# A minibinder against a Planctomycetota cytochrome c domain-containing protein

The binder covered a surface formed by two helical stretches of its target, a cytochrome c domain-containing protein from Planctomycetota. One offered a proline, a glutamate and neutral polar groups; the other, near the C-terminus, set hydrophobic side chains among basic ones. All structures and binding outcomes described here were computed, and none was measured in a laboratory.

Target sequence: MVNVKRTIAYHAFFLAFFSLCSGFSSVSGQEGEEVNPKKLFEYHCATCHGEDGNGTKRGHELKVPNLTDPEWQSTKKDEEILNSITNGKNKMPRWSDKLKPVEIRVLAGYVRKLVLKKRP

Starting binder, 65 residues: DEIEEEFEKLKDRAYEADEEEMITPFLKLVRLRRRVRKDPSPKNKRLLKEAMEAFQVKIEAVLNQ

Backbone model:
């Protein structure tokens, strides 16, 4: 009987510590606010892609894809979007020299969500 | 056309997190439609039909929660 009581006490003690550490740890939401994908996109990408990803007149002249287009989106793996931003593609400049890796990853995720902004 | 119309049912009617989770299955359907366009075999047409039915069930489940 003594061994069972000790085992239960240790287990409860560890769960209490685990809960406190989890509660102390910052939530990932705070990290997202530090890197603002919308501002990054507007500053670096929107001149050609438009603020909503549908493209601008200049972007159309350069034949950039419409980032909201489901057909285009369906042809791209997540890694391909990341690579295009990192290394550039056709007339789009490489961004690895100007943006941190975390900023590029956040932009790639933002680009994927632009399919929700498709104009009729 | 039909795929986009089903996806648009989520707009303003579902939570943002649920809508974002549906992006991946939506794009898989779009890819399958393109595959049927390139190769309209009975197998590919059946795969598209089955995937569309599953997508519609999932849309309804999200909207009715």
């Amino acid at each position: 009987m003594v061994n069972v009581k000790r085992t239960i006490a240790y287990h409860a003690f560890f769960l209490a510590f685990f809960s406190l550490c989890s509660g102390f740890s910052s939530v990932s939401g705070q990290e997202g606010e530090e890197v603002n994908p919308k501002k990054l996109f507007e500053y670096h990408c929107a001149t050609c892609h438009g603020e909503d990803g549908n493209g601008t007149k200049r972007g159309h002249e350069l034949k950039v894809p419409n980032l909201t287009d489901p057909e285009w989106q369906s042809t791209k793996k997540d890694e391909e979007i990341l690579n295009s931003i990192t290394n550039g593609k056709n007339k789009m400049p490489r961004w690895s020299d100007k943006l941190k890796p975390v900023e590029i990853r956040v932009l790639a995720g933002y680009v994927r969500k632009l399919v929700l902004k498709k104009r009729p | 056309d039909e795929i986009e119309e089903e996806f648009e049912k989520l707009k303003d009617r579902a939570y943002e997190a649920d809508e974002e989770e549906m992006i991946t299955p939506f794009l898989k359907l779009v890819r399958l439609r393109r595959r049927v366009r390139k190769d309209p075999s009975p197998k590919n047409k059946r795969l598209l039909k089955e995937a569309m039915e599953a997508f519609q069930v999932k849309i309804e489940a999200v909207l009715n929660q």

The binder's second helix spanned both stretches, from the target's P70 to S74 at one end to its R112 to L116 at the other. Each step modified the running best, and substitutions were carried forward only where stated.

## Step 1: R37Y

Binder R37, late in helix 2, formed a salt bridge with target E71. Tyrosine was predicted to be tolerated, leaving the running best unchanged. Y37 made no lasting contact. The bridge was probably dispensable because binder R33 and R34 also paired with E71.

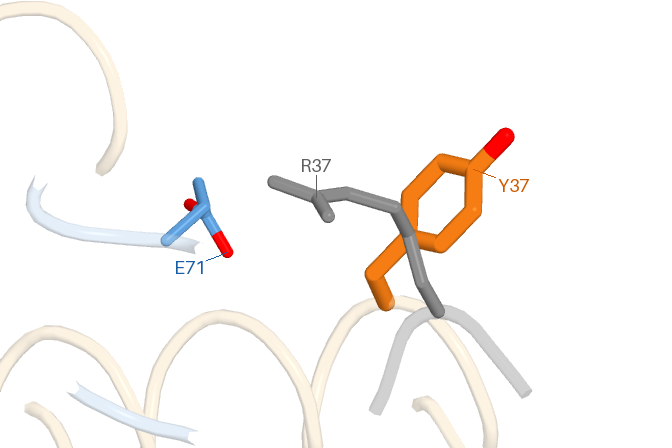
R37Y beside target E71, with the old side chain gray, the new one orange and target residues blue. Only one of the repeated predictions is pictured each time, with dashes for its possible hydrogen bonds; the text counts only contacts that most of the models share.

## Step 2: I23E + L27V

In helix 2, I23 lay against target R112, K113, V115 and L116, and L27 against P70, Q73, S74 and R112. The variant ranked worse. The binder shifted, E23 kept the same neighbors, and V27 lost P70. A carboxylate beside hydrophobic groups, a shorter reach at 27, or both may have been responsible.

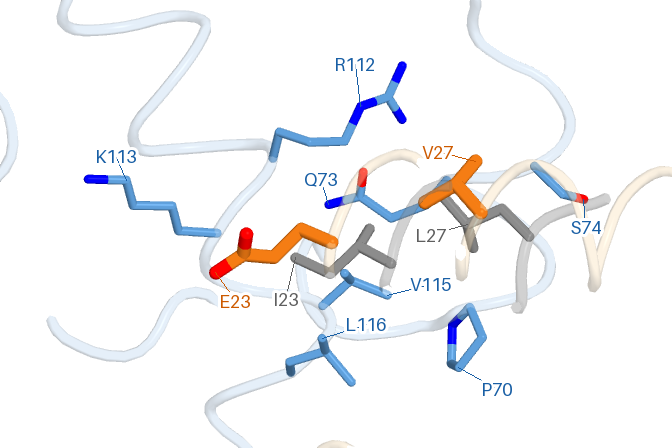
I23E + L27V with target P70, Q73, S74, R112, K113, V115 and L116.

## Step 3: D18Q

D18, in the loop before helix 2, had no stable contact with the target. Glutamine ranked better and entered the running best. Q18 brushed target L116 and K117, and the binder resettled so that its Y15 and F26 met L116 in place of F7 and E19. This rearrangement may have mattered more than glutamine's own light contact.

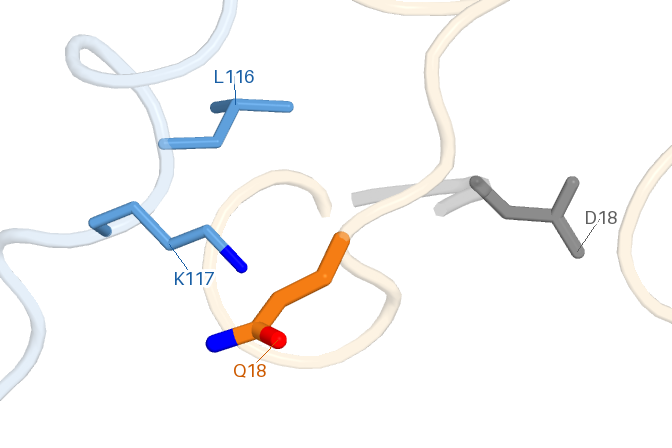
D18Q near target L116 and K117, with the old binder laid onto the new pose.

## Step 4: E20P + R31P

Within helix 2, E20 formed a salt bridge with target K113, and R31 hydrogen-bonded to the backbone of target S74. The prolines were predicted to be damaging. Neither held a contact with the target. Besides removing these interactions, proline may have disturbed the helix, particularly at the internal position 31.

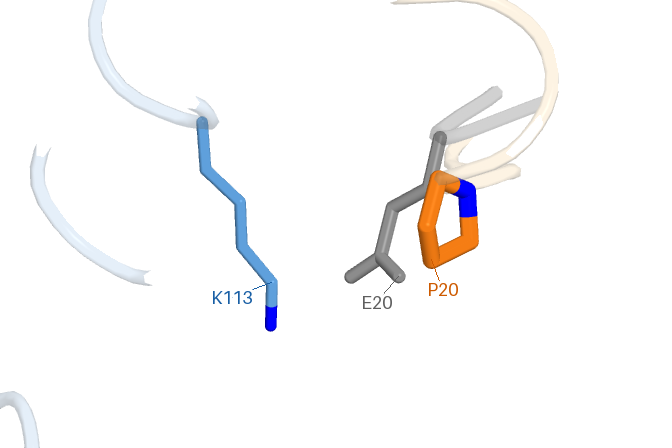
E20P beside target K113.

## Step 5: D12E + L27F

D12 in helix 1 had no regular partner, while L27 now rested on target Q73, S74 and R112. This pair ranked far worse. E12 gained a salt bridge to target K118 and F27 reached V115, but the binder shifted and its E20 lost the bridge to K113. The bulky ring may have fitted only by displacing the helix.

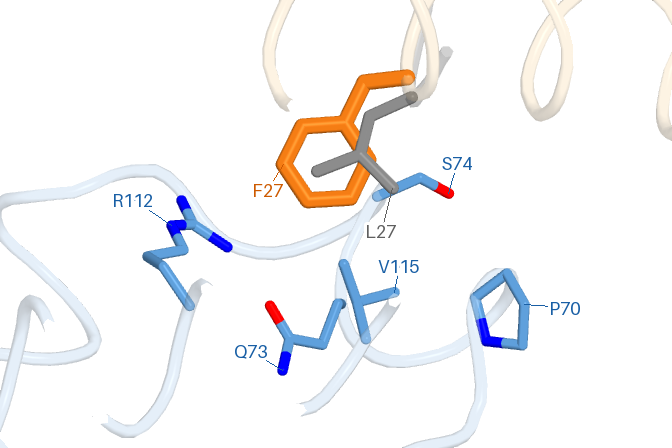
L27F among target P70, Q73, S74, R112 and V115.

## Step 6: L27Q + R34H

Binder L27 touched target Q73, S74 and R112; two turns along, R34 paired with E71 and hydrogen-bonded to S74. The substitutions were predicted to be severely damaging. The binder could not be placed reliably, so its new contacts were unknown. Losing a hydrophobic contact and a positive charge together was a plausible cause.

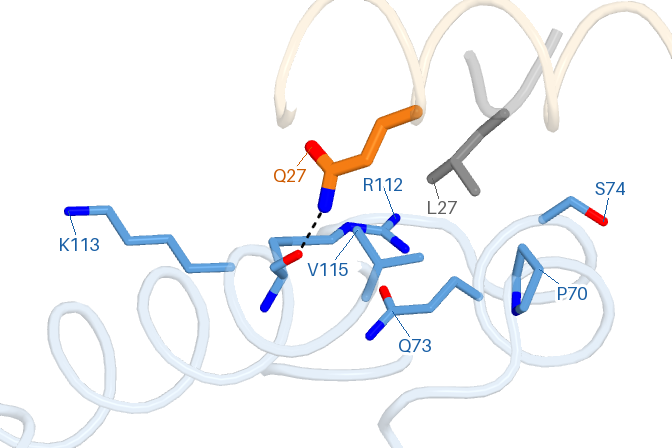
L27Q with target P70, Q73, S74, R112, K113 and V115.

## Step 7: E6R + Q18K

E6 in helix 1 lacked a target partner, and loop residue Q18 grazed target L116 and K117. The variant ranked about the same and was not retained. R6 remained unengaged, and K18 lightly touched L116, suggesting that position 18 did not specifically need glutamine.

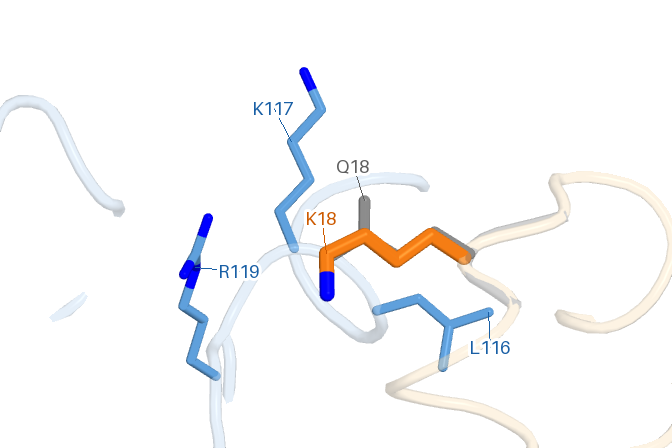
Q18K near target L116, K117 and R119.

## Step 8: E5R + R31S

E5 in helix 1 made no persistent contact, whereas R31 leaned on target S74 and bonded to its backbone. Predicted to be advantageous, both substitutions were carried forward. R5 found no partner and S31 only skimmed S74, but binder Q18 gained a hydrogen bond to the target's L116 backbone, and binder L27 regained P70. Subtly improved seating might explain the gain, though neither substitution was tested alone.

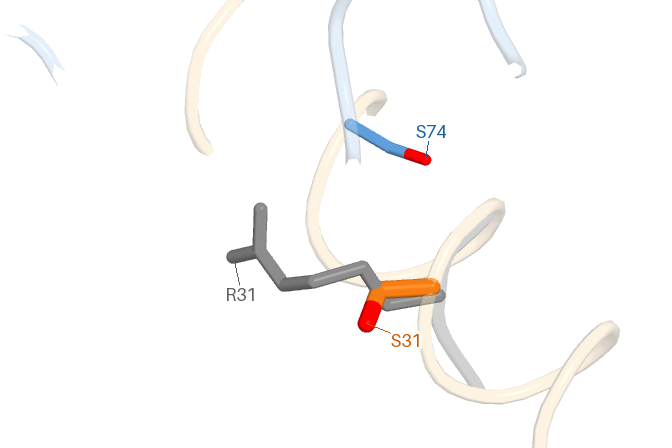
R31S beside target S74.

## Step 9: D1S + A14F + K58R

Neither the N-terminal D1 nor K58 in helix 3 engaged the target, and A14 in helix 1 scarcely reached target L116. The combination ranked better and became the running best. F14 settled against L116, while S1 and R58 stayed out of contact. Fuller burial of the leucine was a likely contributor, although the three changes were not separated.

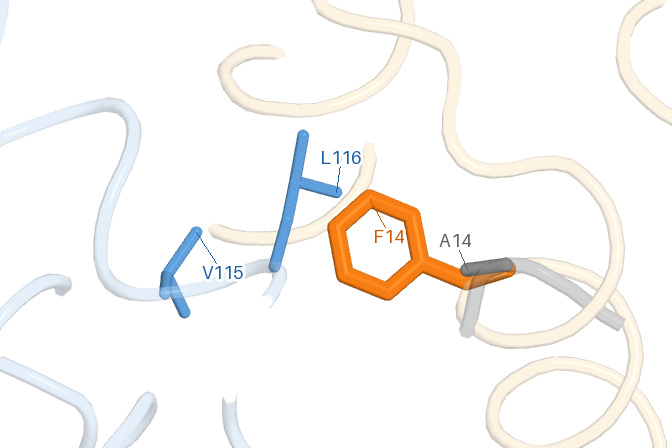
A14F with target V115 and L116.

## Step 10: I23V + L27F + V30I

These binder residues lined one face of helix 2: I23 met target R112, K113, V115 and L116, L27 met P70, Q73, S74 and R112, and V30 met P70, E71 and S74. The result ranked worse. I30 kept its neighbors, but V23 lost R112 and K113, and F27 exchanged R112 for V115. Since all remained hydrophobic, shape probably mattered.

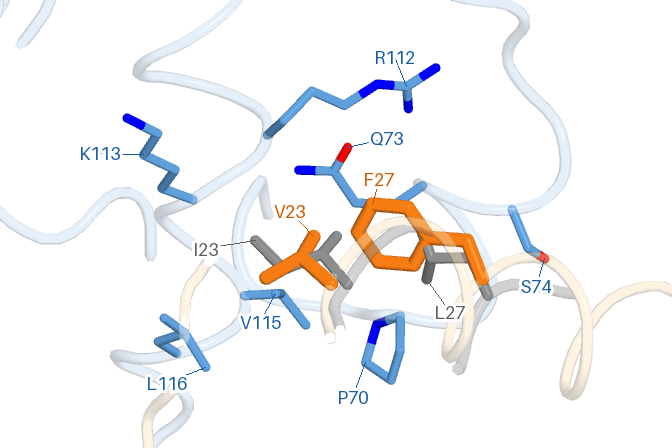
I23V + L27F with target P70, Q73, S74, R112, K113, V115 and L116.

## Step 11: E20Q

Binder E20 lay alongside target K113 in a salt bridge. Its replacement by a neutral amide ranked far worse. Q20 hardly touched K113; binder F14 and Q18 lost their contacts with target L116, and binder E4 approached the like-charged target E71. Because glutamine is similar in size, the missing charge probably had helped position the binder.

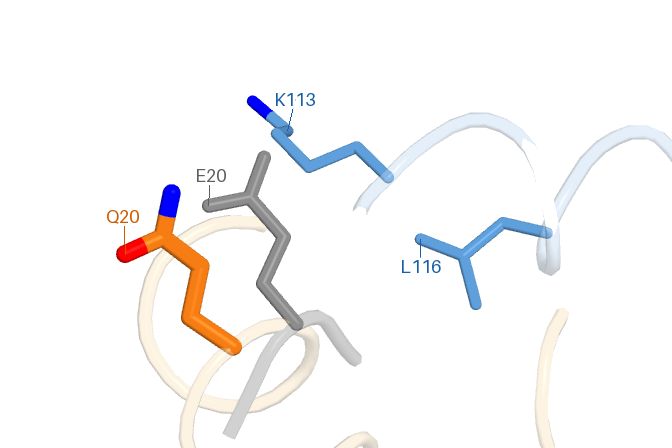
E20Q near target K113 and L116.

## Step 12: F14A + V30A + R35K

Binder F14 covered target L116, V30 contacted P70, E71 and S74, and R35 in helix 2 had no consistent partner. This set was predicted to be strongly damaging. A14 only grazed L116, A30 retained just P70, and K35 remained free; binder R34 also lost its bridge to E71. Reduced hydrophobic coverage at either or both alanines was the likely cost.

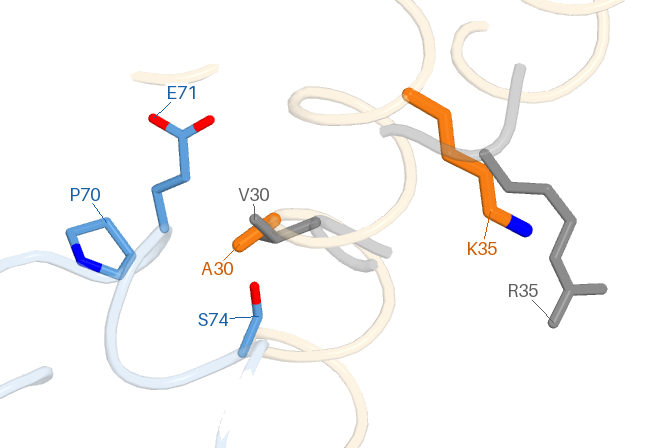
V30A + R35K with target P70, E71 and S74.

## Step 13: R34Y

Binder R34 linked target E71 and S74 through a salt bridge and a hydrogen bond. Tyrosine ranked worse. It maintained neither interaction, suggesting that this site suited a flexible, positively charged hydrogen-bond donor better than an aromatic ring.

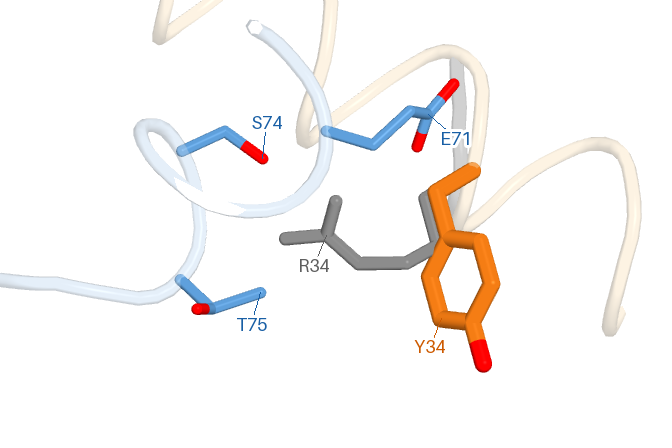
R34Y near target E71, S74 and T75.

## Step 14: K11A + E21S + S31R

K11 in helix 1 and E21 in helix 2 had no settled contacts, and S31 just reached target S74. The changes were predicted to be tolerated, and the running best stood. A11 and S21 stayed unengaged, while R31 recovered its hydrogen bond to the S74 backbone. That bond apparently added little, and the result cautioned against crediting serine alone for step 8.

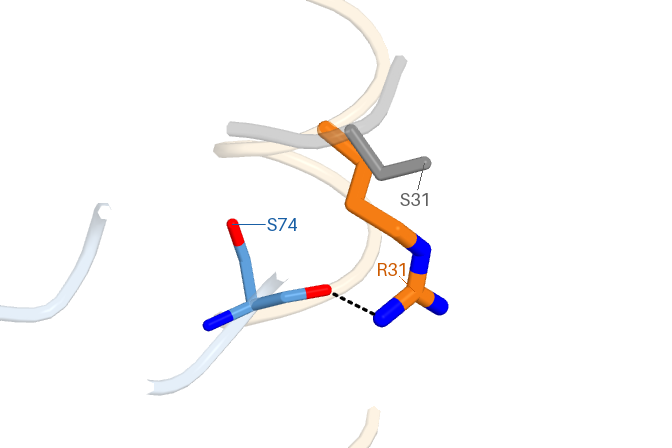
S31R beside target S74.

## Step 15: F26Q

F26 in helix 2 rested against target P70. With glutamine there, the design ranked far worse. Q26 made only glancing contacts with P70, V115 and L116; binder F14 lost L116, and binder I23 and L27 lost R112. Aromatic rings pair well with proline, and this one probably also supported the surrounding hydrophobic face.

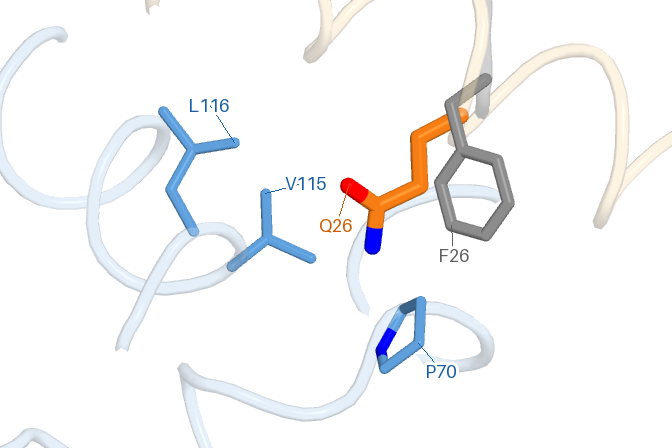
F26Q with target P70, V115 and L116.

## Step 16: Y15L + F26I + R33F

Y15 in helix 1 lay along target K118; in helix 2, F26 met P70 and R33 formed a salt bridge with E71. Replacing all three was predicted to be highly damaging. No dependable arrangement of the complex emerged, so contacts could not explain the result. The loss of either original ring, or of the charge, could have contributed.

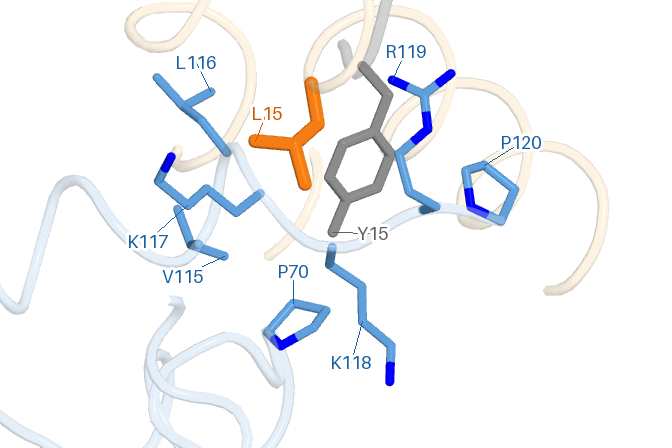
Y15L with target P70 and V115 through P120, the variant laid onto the earlier design's pose.

## Step 17: I23V + L27V

Binder I23 adjoined target R112, K113, V115 and L116, while L27 spanned P70, Q73, S74 and R112. Shortening both ranked worse. V23 lost K113, V27 lost P70, and binder R34 no longer paired with E71. Valine was probably too small at one or both positions.

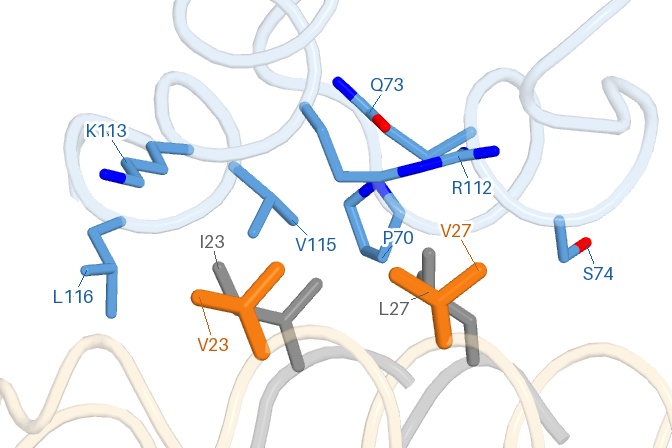
I23V + L27V with target P70, Q73, S74, R112, K113, V115 and L116.

## The final design

The overall best came from step 9 and carried D1S + E5R + A14F + D18Q + R31S + K58R. It ranked far better than the start, and its interface was predicted with confidence.

Final sequence: SEIEREFEKLKDRFYEAQEEEMITPFLKLVSLRRRVRKDPSPKNKRLLKEAMEAFQVRIEAVLNQ

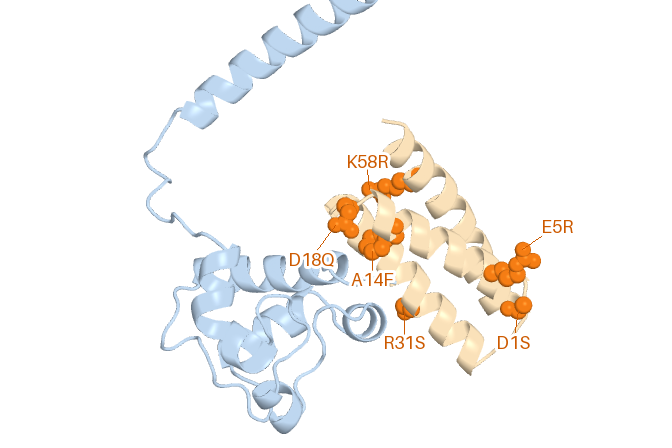
The final complex, with the target pale blue, the binder pale orange and side chains that differ from the start as orange spheres.

## What this target wants from a binder

The predictions favored a closely fitted hydrophobic face flanked by complementary charges. Binder I23 lay by target V115 and L116, while aromatic F26 and aliphatic L27 and V30 gathered around target P70. At one end, an acid at binder position 20 met target K113; at the other, arginines at 33 and 34 met target E71. Single substitutions gave the clearest support for E20, F26 and R34.

At the edge, the favored design placed F14 against target L116 and Y15 along target K118. Binder position 18 did better with glutamine than aspartate and also accepted lysine, while positions 31 and 37 were permissive. The predictions argued against neutralizing E20, making F26 polar or exchanging R34 for tyrosine. On the less direct evidence of combined substitutions, they also disfavored prolines in helix 2, a smaller or charged residue at 23, a smaller, bulkier or polar one at 27, and trimming 14 and 30 to alanine.